Researcher: The target is a HEPN domain-containing protein from Hyphomicrobiales: MARTGSTKKKDATYISGRLTVARAYLKEARNSNDWADPGDIGNPSISAVKNCAIAYADALTAKYRGEINQGDHSAVVKLLRAALGKELPNRQEANLKALLDQKDEVQYGSRSKTRDDAERALERLEELVTWAEAQLLK

The starting design is a 69-residue minibinder: SPLGMLEVVTAANRASDILEANGKSPEEQDAVFNELMEAHEEDPDFDEEALAAILRENGFSEEDIEAVL

Predicted complex (target, then binder):
């Protein structure tokens, strides 16, 4: 896990950059949810939530494995599990999977996303973020 | 109507929270969590009634089941 020299510095710079992005998306997700009226579609909030979750997962993957995700969002969960092994709680893996899974959107019929979907997504994200921030301080 | 992954994961996390509040171990929490996730994965028609049935089999009260759902 520990790395030395220029490799450590590169990982820390990448991690800091991804965290800055992640926290910006978190702010956007919270604000979008706070400003939504009943009956609004949830797609903008859910998009911010997904981008936030990806950025946190990428930061953790870089911290624990030194691997930089080259933008392949389909690999995000797999790379995080490989990086953390048993340290990734099954609940957080499930939270991340659910936030990234587009099949849920199709299964709900004719609507793209509901406001309730956005609220559930934010609930899952807040739990993931709390855990991820604690992991990143280790 | 069948539950989506976001709905099932939300319910599974709420169930874990209830178990934790009742003093259940992480292993006991994971067992229920994984049972719910496996049931959803294996059954494309997995719905609220099926989820509630699993919770009942694991000793959840009707009040707690409603809180999960």

Where do they meet?

Modeller: The site is a helical surface of the target, running from Asn90 to Asp104 and from Asp117 to Glu127, where a few alanines lie among charged and polar side chains. The binder lays its first helix across it, joined by Phe33 from its second helix. All the structures and effects here come from computation, and none from experiment.

Researcher: Does p.Val9Tyr + p.Phe33Tyr give the binder improved recognition of the target?

Modeller: No, predicted recognition worsens greatly. Binder Val9 rests against target Ala94, Asn95 and Ala98, and binder Phe33 against target Arg91 and Ala94. With both tyrosines, the binder cannot be placed reliably. Crowding is plausible, but this candidate cannot separate the swaps. The start remains the current lead.

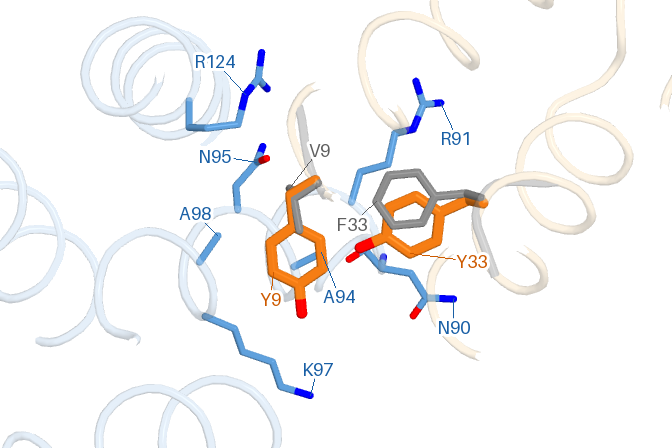
The p.Val9Tyr + p.Phe33Tyr candidate is laid onto the earlier pose, with old side chains gray, new ones orange and target residues, including Arg91, Ala94 and Ala98, blue. Only one of the repeated predictions is pictured each time, with dashes for its possible hydrogen bonds; the text counts only contacts that most of the models share.

Researcher: Tell me whether p.Ser16Ala gains or loses affinity.

Modeller: It gains predicted affinity and becomes the current lead. Ser16, in the binder's first helix, lies against target Arg91, whereas alanine only grazes it. Binder Leu6 also picks up contact with target Asp117. Alanine favors helices, and dropping the hydroxyl may let this one settle more comfortably.

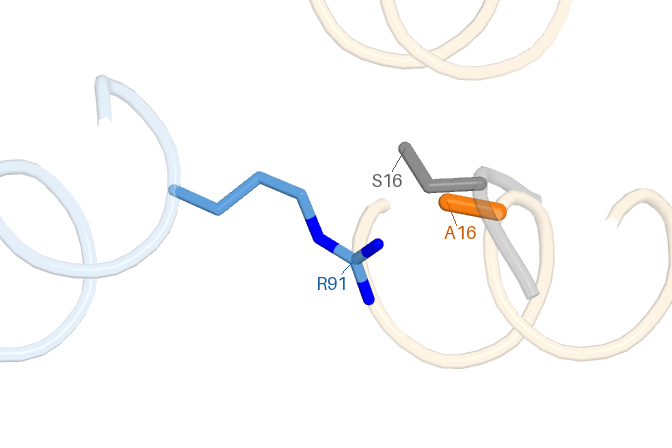
The p.Ser16Ala swap is shown beside target Arg91.

Researcher: Would p.Met5Tyr hurt how this binder sticks?

Modeller: Yes, it's predicted to hurt, so the current lead stands. Near the start of the binder's first helix, either side chain meets target Lys97 and Ala98. Binder Leu6 loses its contact with target Asp117, so the rigid ring may disturb its neighbor in this particular sequence.

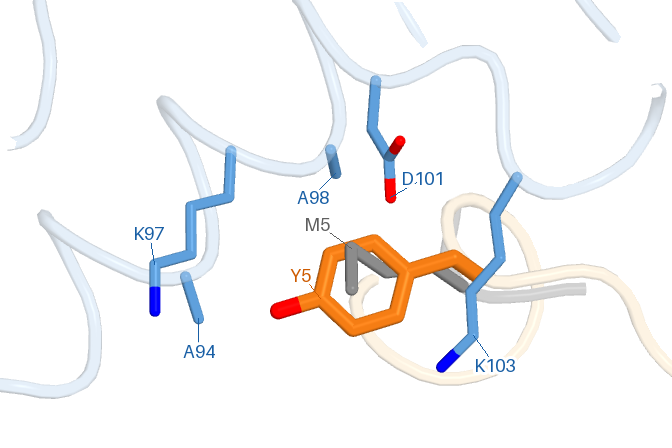
The p.Met5Tyr swap appears with target Lys97, Ala98, Asp101 and Lys103.

Researcher: Does p.Asp17Asn improve recognition?

Modeller: Yes, modelled recognition improves, and Asn17 joins Ala16 in the current lead. In the binder's first helix, Asp17 forms a salt bridge with target Arg91 but sits near target Glu127, another negative charge. Asparagine hydrogen-bonds to both. A neutral amide seems to suit a spot between opposite charges, even at the price of a salt bridge.

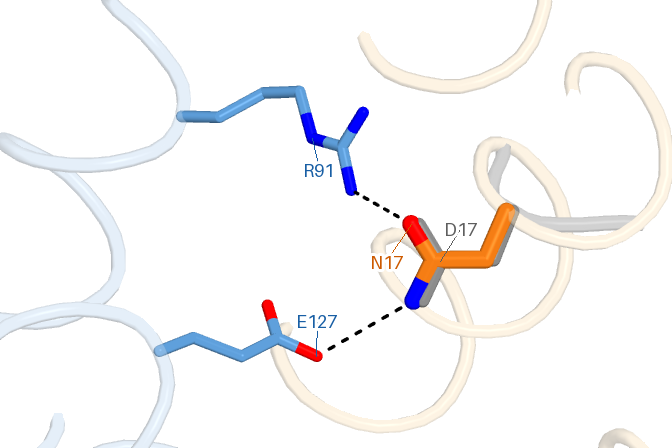
The p.Asp17Asn swap is shown with target Arg91 and Glu127.

Researcher: Does p.Ala16Val gain or lose affinity?

Modeller: It loses a great deal of predicted affinity, and alanine stays. Valine presses against target Arg91, which alanine hardly reaches. Both serine and valine make more contact there and fare worse, suggesting that the arginine needs room. Valine's branched side chain is also less suited to a helix.

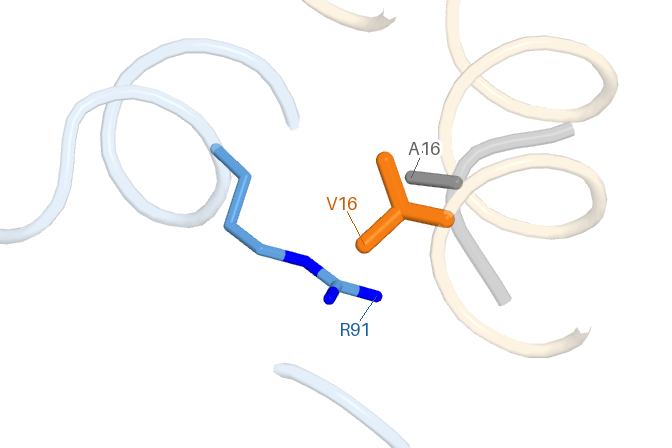
The p.Ala16Val swap is drawn next to target Arg91.

Researcher: Would p.Leu6Glu hurt binding?

Modeller: Yes, it's expected to hurt, so leucine is kept. Leu6, in the binder's first helix, nestles against target Asp117, Arg120 and Ala121. Glutamate shifts to target Ala98 and Arg124, forming a salt bridge with the latter but approaching target Asp101 and Asp104. Repulsion and the lost leucine packing probably outweigh the new bridge.

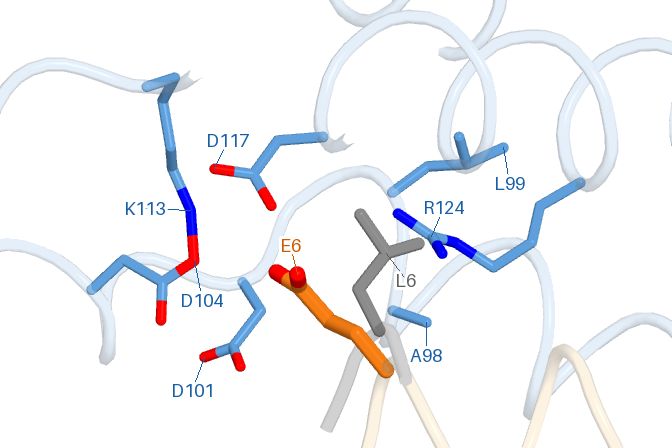
The p.Leu6Glu swap appears among target Ala98, Asp101, Asp104, Asp117 and Arg124.

Researcher: Does p.Thr10Asp + p.Ala16Ser confer better recognition?

Modeller: No, computed recognition is far worse, and neither swap is kept. Thr10, midway along the binder's first helix, touches target Arg120 and Arg124 and hydrogen-bonds to the latter, while binder Ala16 skims target Arg91. The candidate has no dependable placement, so its contacts are unknown. Serine undoes an earlier gain and aspartate lacks threonine's methyl group, but their shares of the loss are unclear.

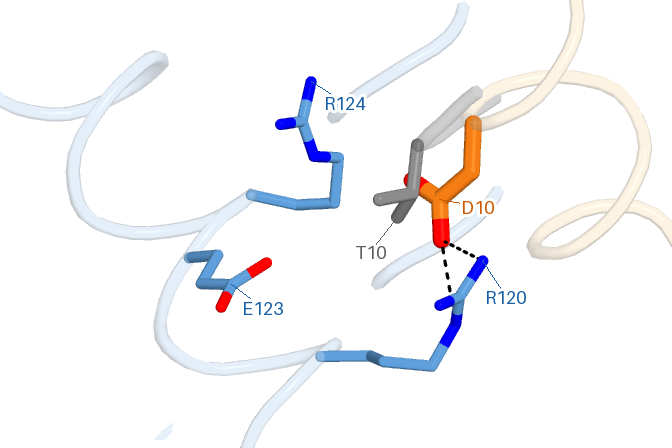
The p.Thr10Asp swap is shown with target Arg120, Glu123 and Arg124.

Researcher: Tell me whether affinity rises or falls with p.Arg14Val.

Modeller: Predicted affinity falls sharply, so arginine stays. From the binder's first helix, Arg14 makes a salt bridge to target Glu123. Valine, short and uncharged, finds no lasting partner. Hydrogen bonds from binder Asn13 to target Arg91 and binder Asn17 to target Glu127 also disappear, so the bridge may steady neighboring contacts.

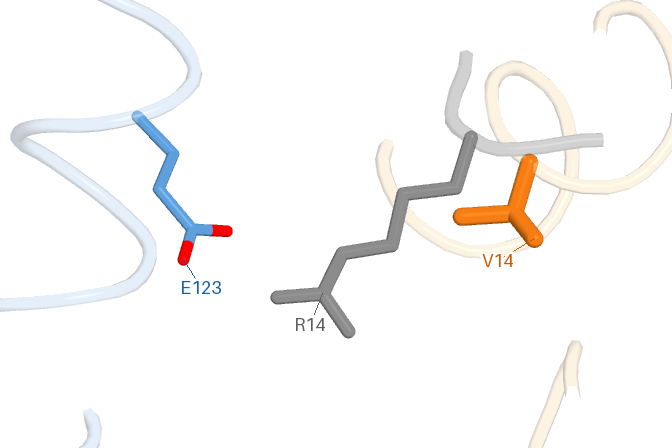
The p.Arg14Val swap is drawn with target Glu123.

Researcher: Would p.Val9Tyr alone hurt how the binder sticks?

Modeller: Yes, it's predicted to hurt badly, and the current lead holds. Valine fits against target Ala94, Asn95 and Ala98, while the tyrosine candidate finds no convincing arrangement. Those alanines let the helices approach closely, probably leaving no space for a ring. This swap is enough to cause a large loss without p.Phe33Tyr, whose own effect remains unknown.

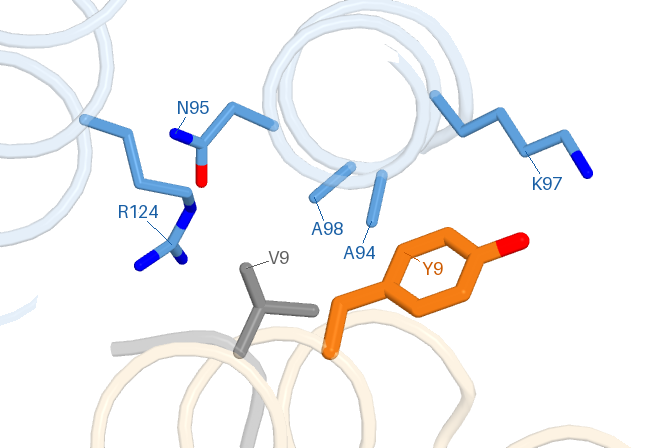
The p.Val9Tyr swap appears with target Ala94, Asn95 and Ala98.

Researcher: Does p.Gly4Ser improve recognition?

Modeller: No, predicted recognition is essentially unaffected, and the current lead is unchanged. Gly4, in the loop before the binder's first helix, makes a backbone hydrogen bond to target Tyr108. Serine instead brushes target Asp104, and binder Glu7 comes near the like charge of target Asp117. These shifts appear to matter little overall.

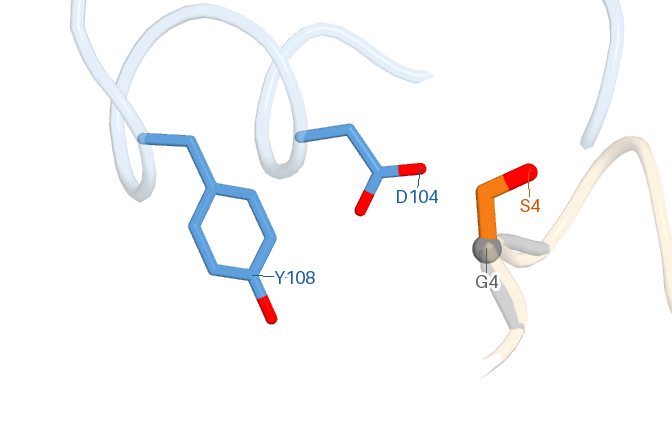
The p.Gly4Ser swap is shown with target Asp104 and Tyr108.

Researcher: Does p.Leu6Asp + p.Thr10Asp gain or lose affinity?

Modeller: It is predicted to lose heavily and is set aside. Binder Leu6 and Thr10 together cover target Asp117, Arg120, Ala121 and Arg124; with two aspartates, no trustworthy complex emerges. Nearby arginines might seem to invite acids, but burying short, charged side chains is costly. That may explain the loss, though neither swap is isolated.

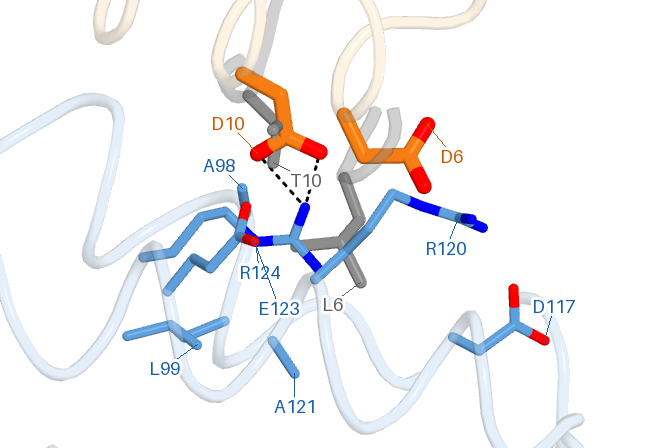
The p.Leu6Asp + p.Thr10Asp swaps appear with target Asp117, Arg120, Ala121 and Arg124.

Researcher: Would p.Glu7Asp hurt binding?

Modeller: Yes, the predicted harm is large, so glutamate stays. Glu7, in the binder's first helix, lies along target Arg120. Aspartate forms a salt bridge with that arginine but gives up the packing and sits near target Asp117. Binder Thr10 also loses contact with target Arg120, while binder Arg14 ends up near that positive charge. Glutamate's extra length may help hold the target arginine in a favorable position.

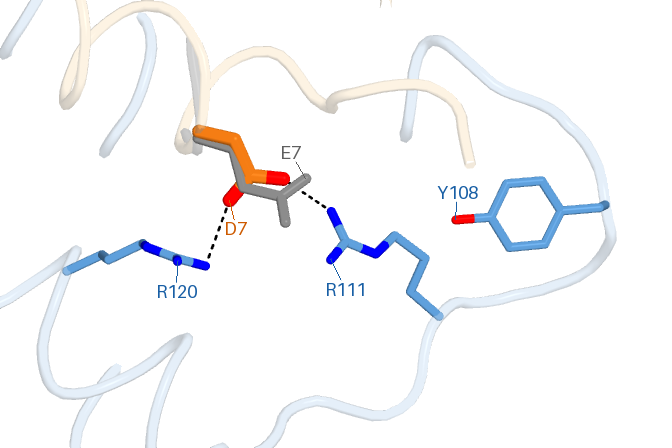
The p.Glu7Asp swap is drawn with target Tyr108, Arg111 and Arg120.

Researcher: Does p.Met5Leu confer improved recognition?

Modeller: No, modelled recognition is about the same, and the swap isn't adopted. In the current lead, binder Met5 touches target Lys97, Ala98 and Asp101, with a backbone hydrogen bond to target Asp104. Leucine retains only the Ala98 and Asp101 contacts, apparently enough for a similarly sized hydrophobic residue to stand in.

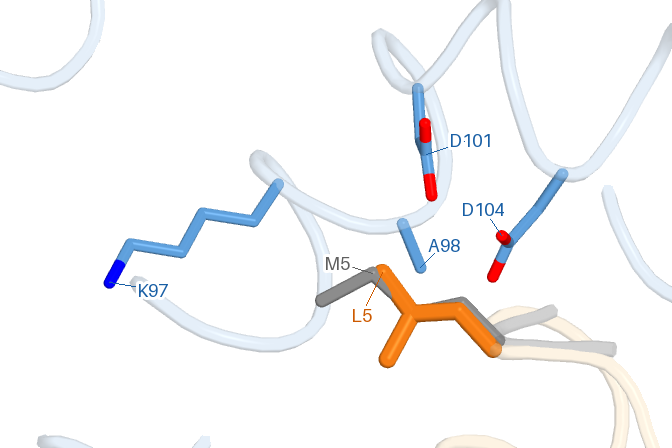
The p.Met5Leu swap is shown with target Lys97, Ala98, Asp101 and Asp104.

Researcher: Tell me whether p.Leu69Ala gains or loses affinity.

Modeller: Neither; predicted affinity is about unchanged, and the current lead stays. This residue ends the binder's terminal loop, where neither leucine nor alanine keeps any contact with the target, which probably explains the indifference.

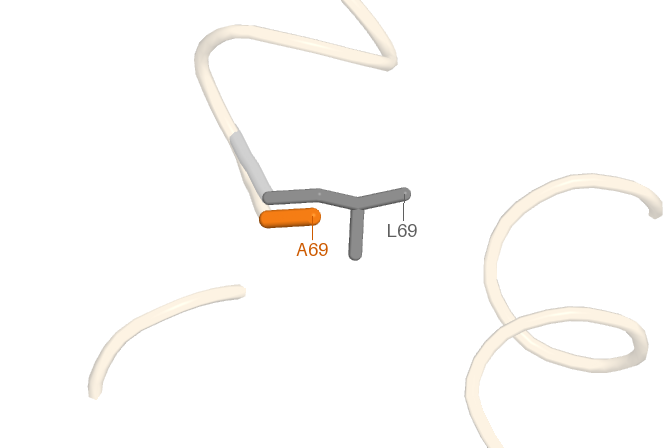
The p.Leu69Ala swap has no target residue close enough to be drawn.

Researcher: Would p.Gly4Ser + p.Met5Tyr hurt how the binder sticks?

Modeller: No, it's actually predicted to help, and this candidate becomes the current lead. Binder Ser4 trades glycine's hydrogen bond to target Tyr108 for a light touch on target Asp104. Binder Tyr5 keeps methionine's contacts with target Lys97 and Ala98 and the backbone bond to Asp104, but reaches target Lys103 in place of Asp101. This time binder Leu6 stays against target Asp117.

Serine alone is neutral, and tyrosine alone is worse in an earlier lead, so the altered loop may accommodate the ring. However, that earlier lead also lacks binder Asn17, so cooperation between the two swaps is only an inference.

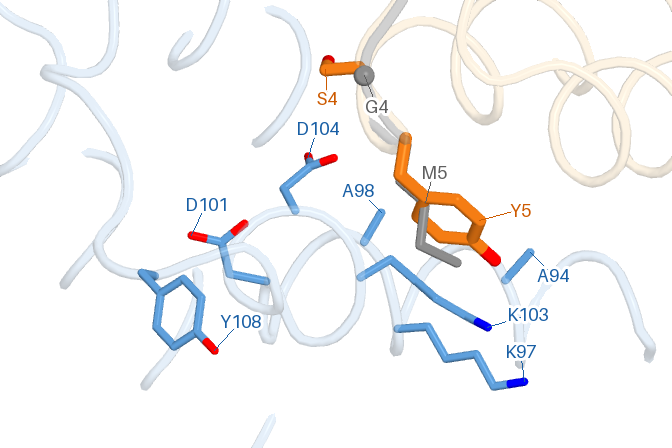
The p.Gly4Ser + p.Met5Tyr swaps appear with target Lys97, Ala98, Lys103, Asp104 and Tyr108.

Researcher: Does p.Arg14Tyr improve recognition?

Modeller: No, predicted recognition worsens greatly, and arginine is retained. Tyrosine touches and hydrogen-bonds to target Glu123, but the salt bridge is gone. Binder Glu7 also loses its bridge to target Arg120, binder Leu6 its contact with target Asp117, and binder Asn17 its bond to target Glu127. Taken with valine, this suggests the position needs positive charge as well as reach.

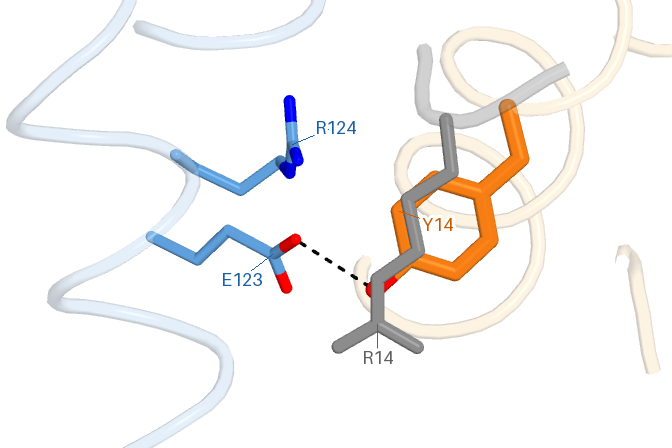
The p.Arg14Tyr swap is shown with target Glu123 and Arg124.

Researcher: Which candidate ranks highest overall?

Modeller: The one carrying p.Gly4Ser + p.Met5Tyr + p.Ser16Ala + p.Asp17Asn. It ranks far above the start, and its interface is predicted with confidence. Its sequence is: SPLSYLEVVTAANRAANILEANGKSPEEQDAVFNELMEAHEEDPDFDEEALAAILRENGFSEEDIEAVL

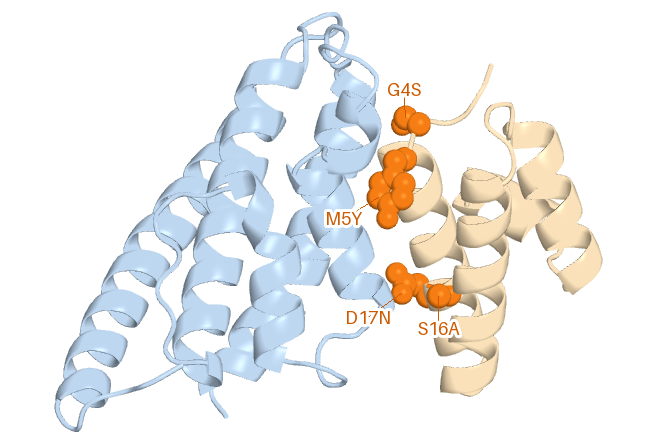
The whole final complex shows the target in pale blue and the binder in pale orange, with side chains that differ from the start as orange spheres.

Researcher: So what does this target want from a binder?

Modeller: The predictions favor one closely fitted helix with compact, uncharged side chains at its center: binder Leu6 against target Asp117, Arg120 and Ala121, binder Val9 over target Ala94 and Ala98, and binder Thr10 bonded to target Arg124. Binder Phe33 adds contact with target Arg91 and Ala94 from the second helix.

Around that center, they favor long charged residues, with binder Glu7 meeting target Arg120 and binder Arg14 meeting target Glu123. Neutral amides serve near target Arg91, which binder Asn17 links to target Glu127 and binder Asn13, never varied here, links to target Asn95. Binder position 16 does best as a small alanine. Position 5 accepts methionine or leucine, with tyrosine favored in the company of Ser4 and Asn17.

On the binder, the predictions argue against added bulk at 9 or 16, an acid at 6 or 17 and possibly 10, a shorter acid at 7, and removing the charge at 14. A new salt bridge or extra contact is no assurance of a better design when it disturbs the surrounding fit.